A binder at this site on protease synthase and sporulation negative regulatory protein PAI 1 must satisfy a chemically mixed surface. Aromatic rings lie among acidic and basic side chains, next to a proline-containing loop, so nonpolar surface has to be covered without stranding charged groups away from water. No laboratory measurement is involved here: every structure and every outcome is computed.

Target sequence: MTEITLRAACVRDAREVAILHVAVWQQTYRDLAPENAFVTLDESYRFEKWNEKLSVPEADQLVLVAEKENRLVGIAAAGAPSEKAFGGRGEIKFLYIDPDFKRQGIGRHLLRNLATHLRDRQYPGVALSVVEGNRAATAFYEALGAEIIGRYVDPGPIWRSQNIVMAWDDFGVLIQ

Starting binder sequence: MSEEFLEKMRKAFLEIFKKNPDTKEKLAALKEATEEFKKEYIASGGDAYEFDKEFKRFARNSLR

Co-folded model of the target and the binder:
Amino acid sequence: MTEITLRAACVRDAREVAILHVAVWQQTYRDLAPENAFVTLDESYRFEKWNEKLSVPEADQLVLVAEKENRLVGIAAAGAPSEKAFGGRGEIKFLYIDPDFKRQGIGRHLLRNLATHLRDRQYPGVALSVVEGNRAATAFYEALGAEIIGRYVDPGPIWRSQNIVMAWDDFGVLIQ
Amino acid sequence: MSEEFLEKMRKAFLEIFKKNPDTKEKLAALKEATEEFKKEYIASGGDAYEFDKEFKRFARNSLR
């Protein structure tokens, strides 16, 4: 029986996280994002941003990695809301799962832990944004009980995506 | 922060990405441009705390 373990990310994870992030991002957005986004948001750029993020965490920030047999197979983050459209709810910043390990409950496991963190920080609910047209992500969150509560255009500069805001106001739905 | 000011920053940042293929040079130029825009915002009567808050929203592209 193979187990998935979760732990907090640390700065030593920055390279492996960047590699996963680039791979998942490119697969997810190949038919949605502009070409310049792929050129700009490469491994070197993402490594530097992750190194910065993990070296100086923001208040309420939690970054989790999922490991299976010492392999990084997922990463997710939560923190304070970055957009008015989130209505003061705690934000799931991203959730990326290695494509070879999808549909094994890793995403739900990460979400449960992030939602617990946001509840403990006394946020009134959980919110996240999904790029319009990312149907797999929308379906995943809807199956977990999320509701669409709004839309906004990403401020950019690299990609001004049309975003759907999805939210939960009952932490129990996510934490159970 | 006005949409006109945000668009000014978008254009400047996109030029930096286009002109600077080396990651370290790109990030250094972005940092310098950010400090210049912050000074400009404050000089026009803007609040430094508001700039930092709006800038985090503006700059989140790297983690999405």

The starting binder is a 64-residue, three-helix miniprotein. Helix 1 lies against the target loop around P157, helix 2 faces the target helix bearing Y45 and E48, and helix 3 and the C-terminus reach toward target W25, W50 and F94. All mutations are in the binder. Each mutant is built on and compared with the parent sequence, meaning the best design up to that point.

Following S62M, near the end of helix 3, the complex with the target is predicted to be more stable. The serine rests against target Y45, with a backbone hydrogen bond to R46. Methionine bonds through its backbone to target Y45 instead and reaches P157 and I158, while binder R64 gains contact with target W25. The longer, nonpolar side chain probably helps by covering hydrophobic loop surface that serine cannot reach. S62M joins the parent sequence.

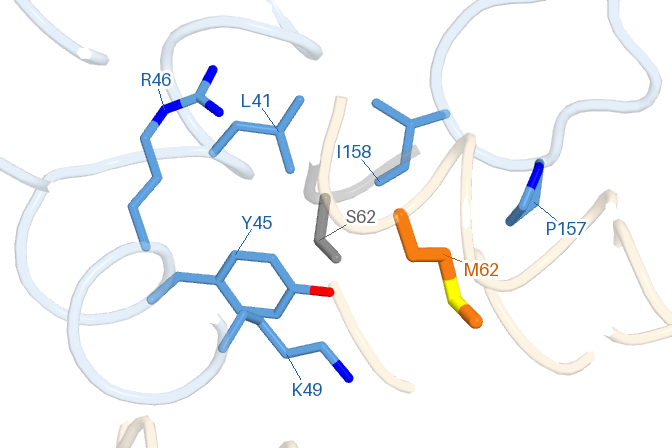
S62M near target Y45, P157 and I158, with the old side chain in gray, the new one in orange and target residues in blue. Dashes in these pictures mark polar contacts in a single prediction; the text goes by what most predictions agree on, which may be fewer bonds.

Between the parent sequence and the helix 3 mutant R60Y/N61A, neither is predicted to be the better binder. Tyrosine gives up polar bonds to target E91, S129 and Y152, but lies against S82, K93 and F94 and bonds to the K93 backbone. Alanine trades the asparagine's hydrogen bonds to target D154, I158 and W159 for contact with P155. Gains and losses may cancel, and the parent sequence stays.

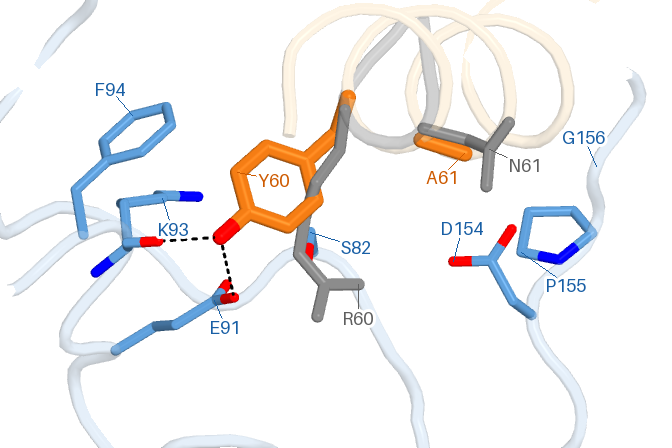
R60Y and N61A with target S82, E91, K93, F94, D154 and P155.

After R10Y in helix 1 and T23Y in helix 2, predicted binding deteriorates sharply. In the parent, R10 lies along target P157 and R160 and bonds to the P155 backbone, while T23 hydrogen-bonds to target S44. The mutant cannot be placed reliably on the target, so its contacts offer no explanation and either tyrosine could be responsible. Both are discarded.

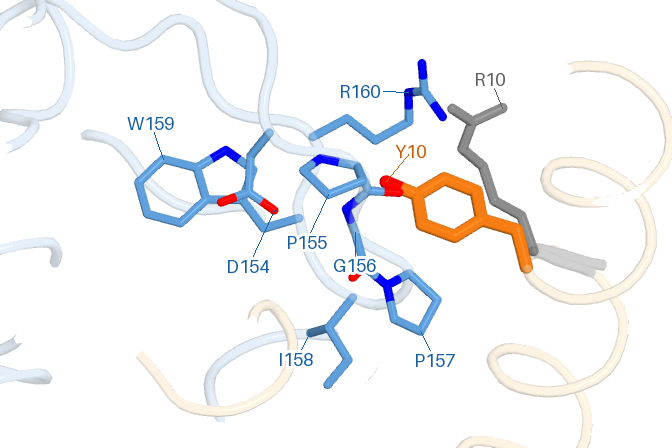
R10Y beside target P155, P157 and R160.

With F13Y and F17L in helix 1 and K26L in helix 2, the modelled complex is less stable. Positions 13 and 26 keep their respective contacts with target P157 and Y45. Leucine at 17 still meets target T40 and I158 but falls short of Y45, and binder R64 loses its salt bridge to target D154. Removing the ring at 17 is a plausible cost, though it is not isolated. The mutant is dropped.

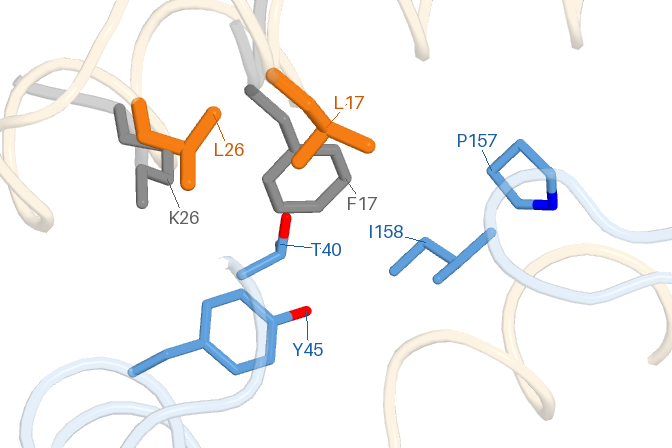
F17L and K26L with target T40, Y45, P157 and I158.

Of the parent sequence and the M62I/R64Q mutant, the parent is predicted to bind better. Isoleucine keeps the methionine's contacts. At the C-terminus, however, arginine lies against target W25 and W159 and pairs with D154, whereas glutamine only grazes the target. This suggests that the cost arises at position 64, although the branched side chain at 62 may contribute. Neither mutation is kept.

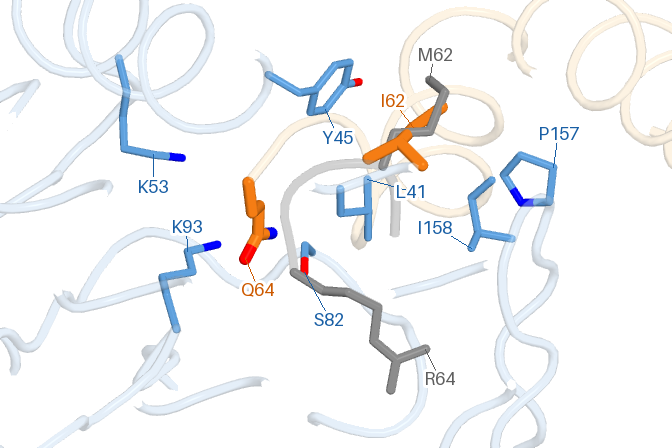
R64Q and M62I, with the old binder laid onto the new pose, near target Y45, K53, S82, P157 and I158.

Binding after L27W, in helix 2, is predicted to deteriorate greatly, and the mutation is rejected. Leucine sits against target Y45 and E48, and tryptophan touches both as well as K49. The contacts alone do not explain the loss. One inference is that the bulky ring system prevents the two helices from settling closely together.

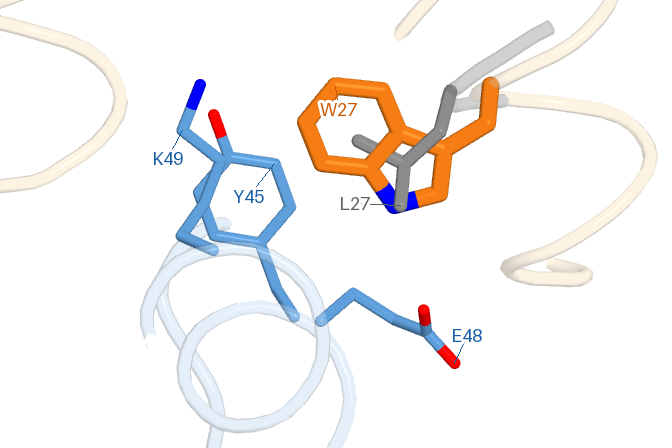
L27W against target Y45, E48 and K49.

Following R10K and F58L, the computed complex is far less stable. In the parent, R10 and the helix 3 residue F58 both cover the target loop at P155 and P157. The mutant has no dependable pose to inspect. Both mutations preserve general character, positive or nonpolar, so shape or hydrogen-bond geometry may matter at one or both positions. The parent sequence is retained.

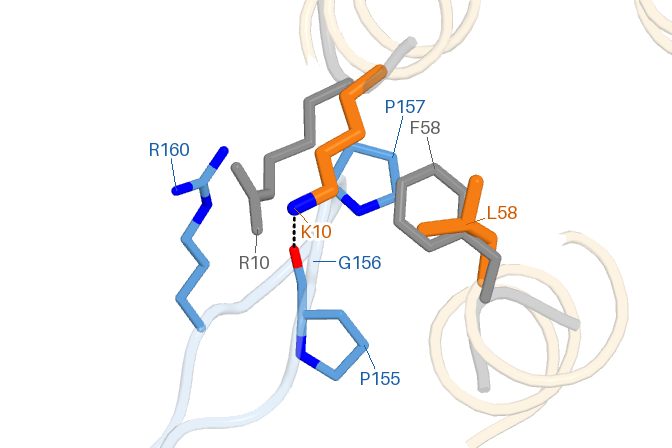
R10K and F58L with target P155, G156, P157 and R160.

Comparing the parent sequence with the helix 2 mutant K24R, neither has a predicted advantage. Lysine forms a salt bridge with target E48, while arginine makes no persistent contact. That ion pair apparently contributes little, as is common where water competes for both charges. K24 stays.

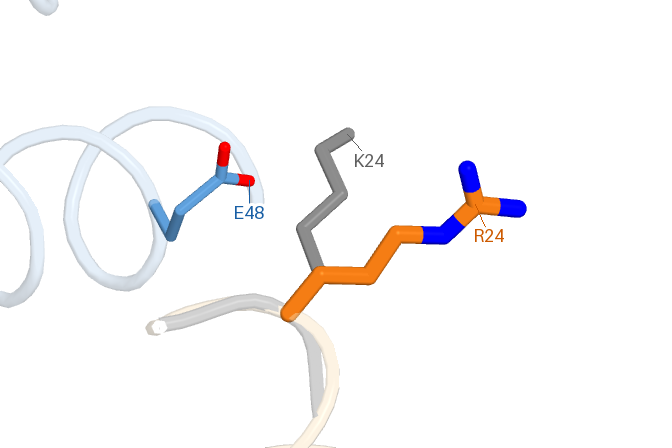
K24R near target E48.

After T23V and F58I, predicted binding remains comparable. Valine cannot reproduce the threonine's hydrogen bond to target S44, but it rests on Y45 and E48. Isoleucine only brushes the target stretch from P155 to P157 that phenylalanine covers. Neither the hydroxyl nor the ring appears indispensable, though one mutation could be offsetting the other. The parent sequence is unchanged.

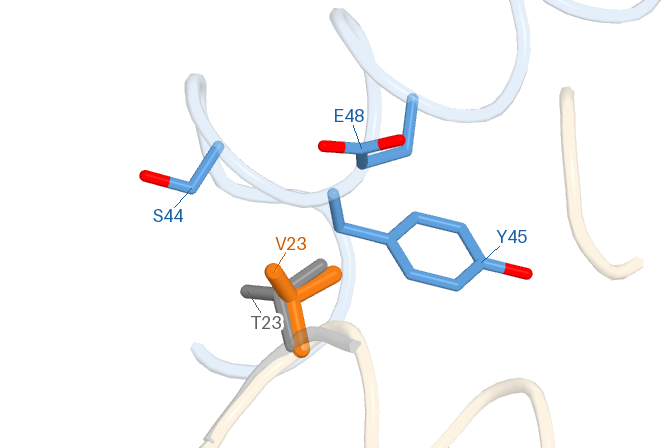
T23V with target S44, Y45 and E48.

With F17W and the helix 3 mutation R57H, the complex is predicted to be less stable. Tryptophan keeps the phenylalanine's partners and adds target P157, while binder M62 loses touch with target I158. Histidine replaces a salt bridge to target E83 with hydrogen bonds to S82 and E83, and leaves P155. Crowding by the larger ring or the rearrangement at 57 could be the cause. Both mutations are set aside.

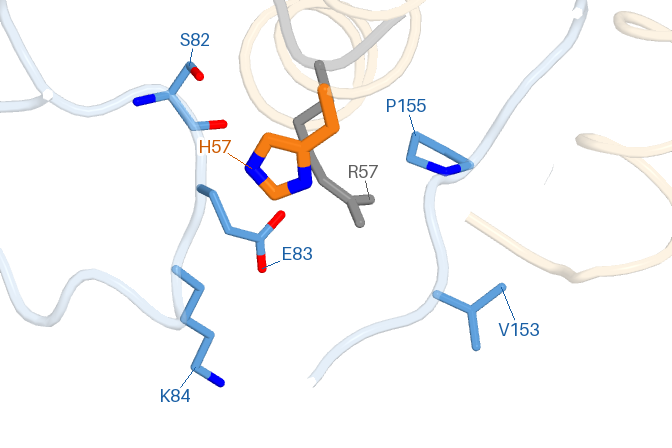
R57H near target S82, E83 and P155.

Of the parent sequence and the L27Y/R57E/F58M mutant, the parent is by far the better predicted binder and is kept. No trustworthy arrangement emerges for the mutant. Tyrosine puts a large ring where tryptophan fares poorly, and glutamate may repel target E83, the former partner of R57. The effect of F58M cannot be separated from these.

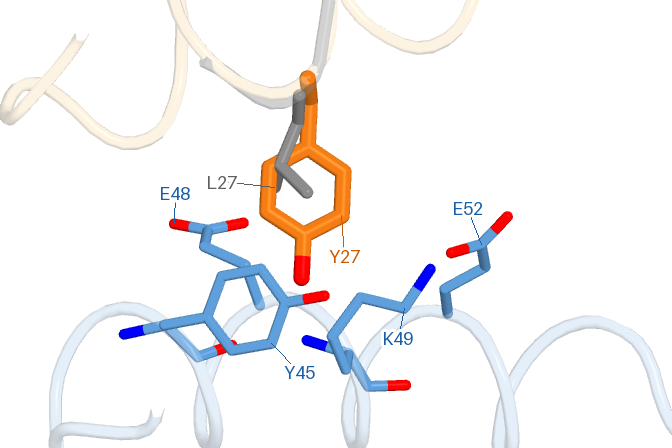
L27Y, with the mutant laid onto the earlier design's pose, beside target Y45, E48, K49 and E52.

Binding after F13M is expected to remain comparable. Methionine lies against target P157 just as phenylalanine does, which suggests that this contact needs nonpolar surface but not specifically an aromatic ring. F13 is retained.

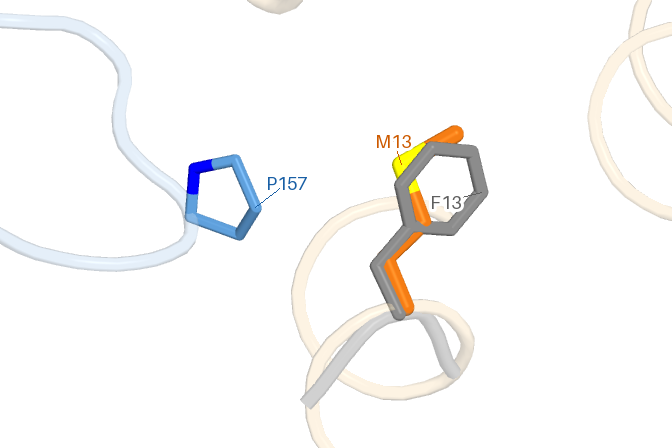
F13M against target P157.

Following L27E, the modelled complex is less stable. Glutamate gains a salt bridge to target K49, but gives up the leucine's contact with Y45 and E48 and comes near the like charge of E52. The ion pair seems unable to repay the lost packing and added repulsion, and the mutation is not adopted.

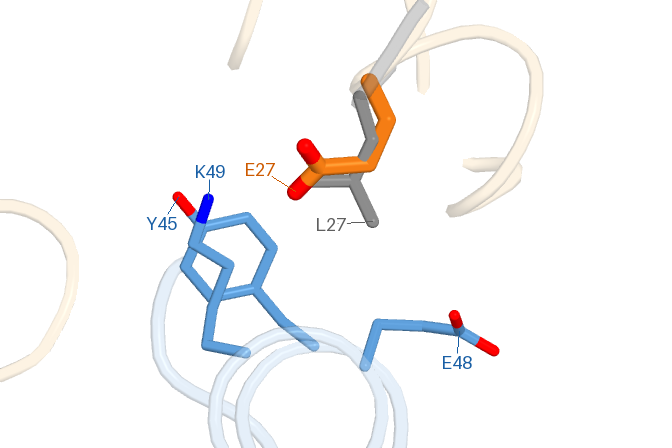
L27E with target Y45, E48 and K49.

Between the parent sequence and the T23Q/F58S mutant, the prediction strongly favors the parent, which stays. The mutant's position on the target is too uncertain to interpret. Glutamine may be too long for the spot beside target S44, and serine offers almost no nonpolar cover for the target's loop prolines, but either explanation is conjecture.

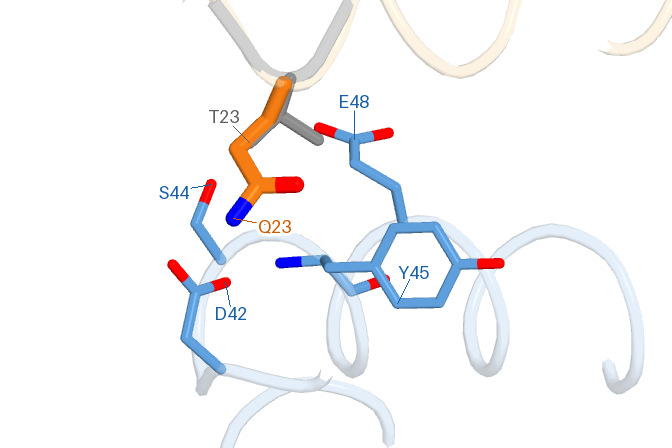
T23Q, with the mutant laid onto the earlier design's pose, near target S44, Y45 and E48.

After F58M and L63F, both in helix 3, predicted binding improves. Leucine at 63 touches target K49 and F94, and phenylalanine extends this to W50 and K53. Methionine at 58 keeps only target P157 among its predecessor's partners. Fuller occupation of a site lined by aromatic rings and lysine chains is the likelier source of the gain, though L63F is not tested alone. Both mutations enter the parent sequence.

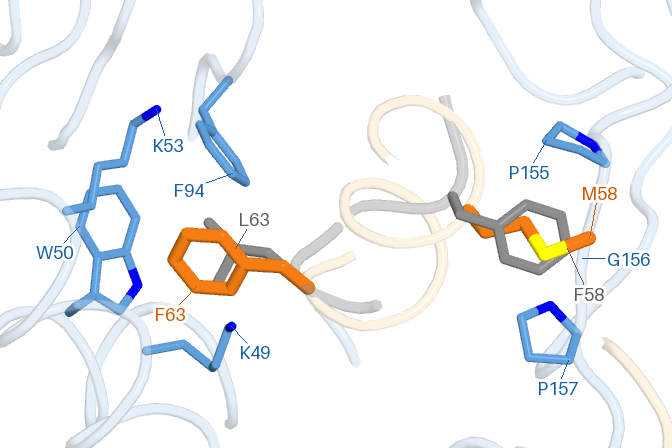
L63F and F58M with target K49, W50, K53, F94 and P157.

With F13Y, L14Y and L27M, the computed complex is about equally stable. Position 13 stays on target P157, while tyrosine at 14 in helix 1 leaves target P157 and I158 for N36. Methionine at 27 keeps target Y45 and E48 and adds E52, consistent with room for a flexible nonpolar chain. None of these mutations is carried forward.

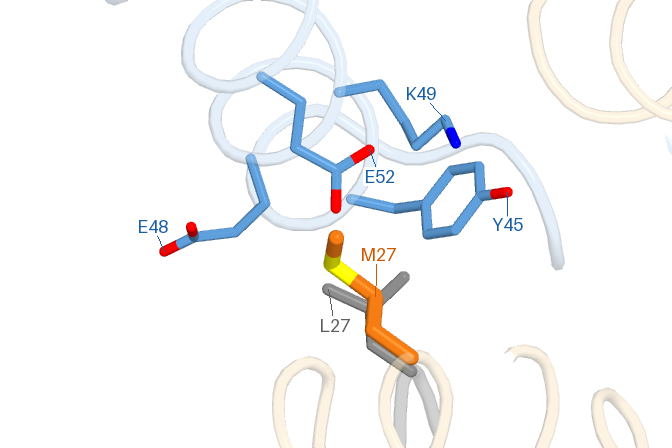
L27M with target Y45, E48, K49 and E52.

Of the parent sequence and the T23P/L27I mutant, the mutant is the better predicted binder. Proline loses the hydrogen bond to target S44 but fits against S44, Y45 and E48, and may steady the start of helix 2. Isoleucine keeps the leucine's contacts and adds target K49, while binder K31 gains a salt bridge to target E52. These compact side chains probably seat the helix better, though their shares are unresolved. Both are carried forward.

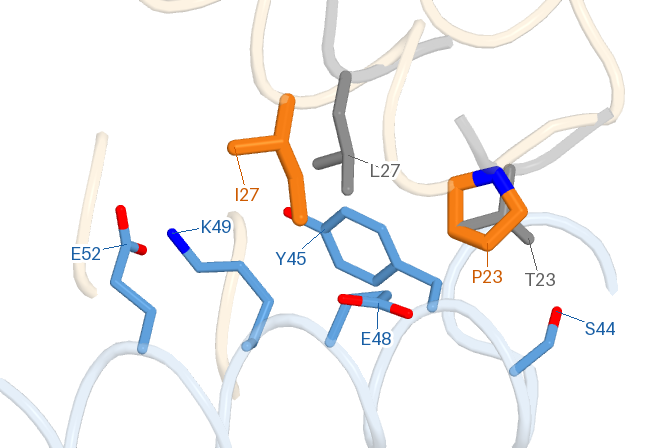
T23P and L27I against target S44, Y45, E48, K49 and E52.

Binding after K53E, R57A and R64I is predicted to improve. Binder position 53, in helix 3, has no lasting target contact as either residue. Alanine at 57 gives up the salt bridge to target E83 but still touches P155. Isoleucine at 64 keeps target W25 and W159 and adds L41, while binder R60 takes over the pairing with target D154. Nonpolar contact with the tryptophans, which glutamine lacks, may matter more than charge at 64, but no mutation here is isolated. All three are kept.

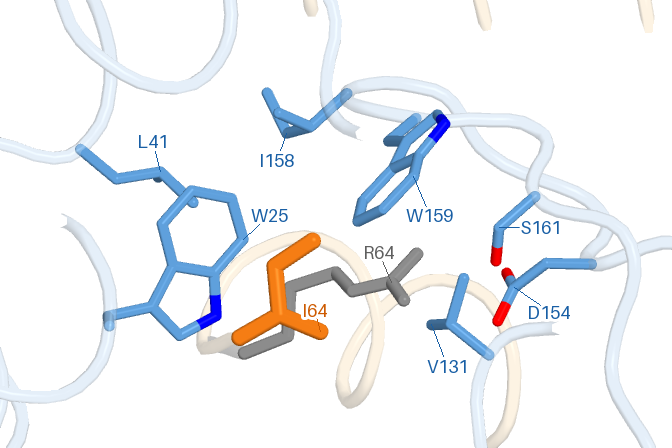
R64I among target W25, L41, D154, I158 and W159.

This last mutant is the best design overall, combining T23P, L27I, K53E, R57A, M58 in place of F58, S62M, L63F and R64I. Its interface is modelled with confidence, and it is predicted to bind far better than the starting design.

Final binder sequence: MSEEFLEKMRKAFLEIFKKNPDPKEKIAALKEATEEFKKEYIASGGDAYEFDEEFKAMARNMFI

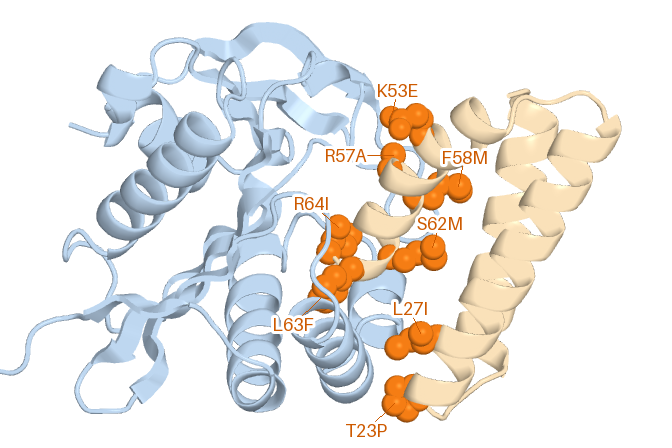
The final complex, with the target in pale blue, the binder in pale orange and side chains that differ from the start as orange spheres.

The predictions favor a binder that anchors its C-terminal end with nonpolar side chains: methionine at 62 against target P157, phenylalanine at 63 beside target W50 and F94, and isoleucine at 64 against target W25, L41 and W159. Only the benefit of M62 is shown in isolation. Binder R60 and N61 supply polar bonds around target D154, although an earlier parent tolerates their joint replacement. On helix 2, the predictions favor a compact residue such as proline at 23 and an aliphatic one at 27, both facing target Y45 and E48.

The target loop from P155 to I158 is best served by nonpolar cover from binder positions 13, 17 and 58, with some latitude at 13 and 58. Binder R10 and F17 are worth preserving, since every mutant that replaces them fares worse in the predictions, though always alongside other changes. The clearest things to avoid are a bulky ring or a negative charge at 27. Tyrosine or glutamine at 23, serine at 58 and glutamine at 64 are suspect on less direct evidence. Salt bridges from binder positions 24 and 57 appear expendable, and added contacts alone are a poor guide: the predictions favor side chains whose size and polarity match the surface they cover.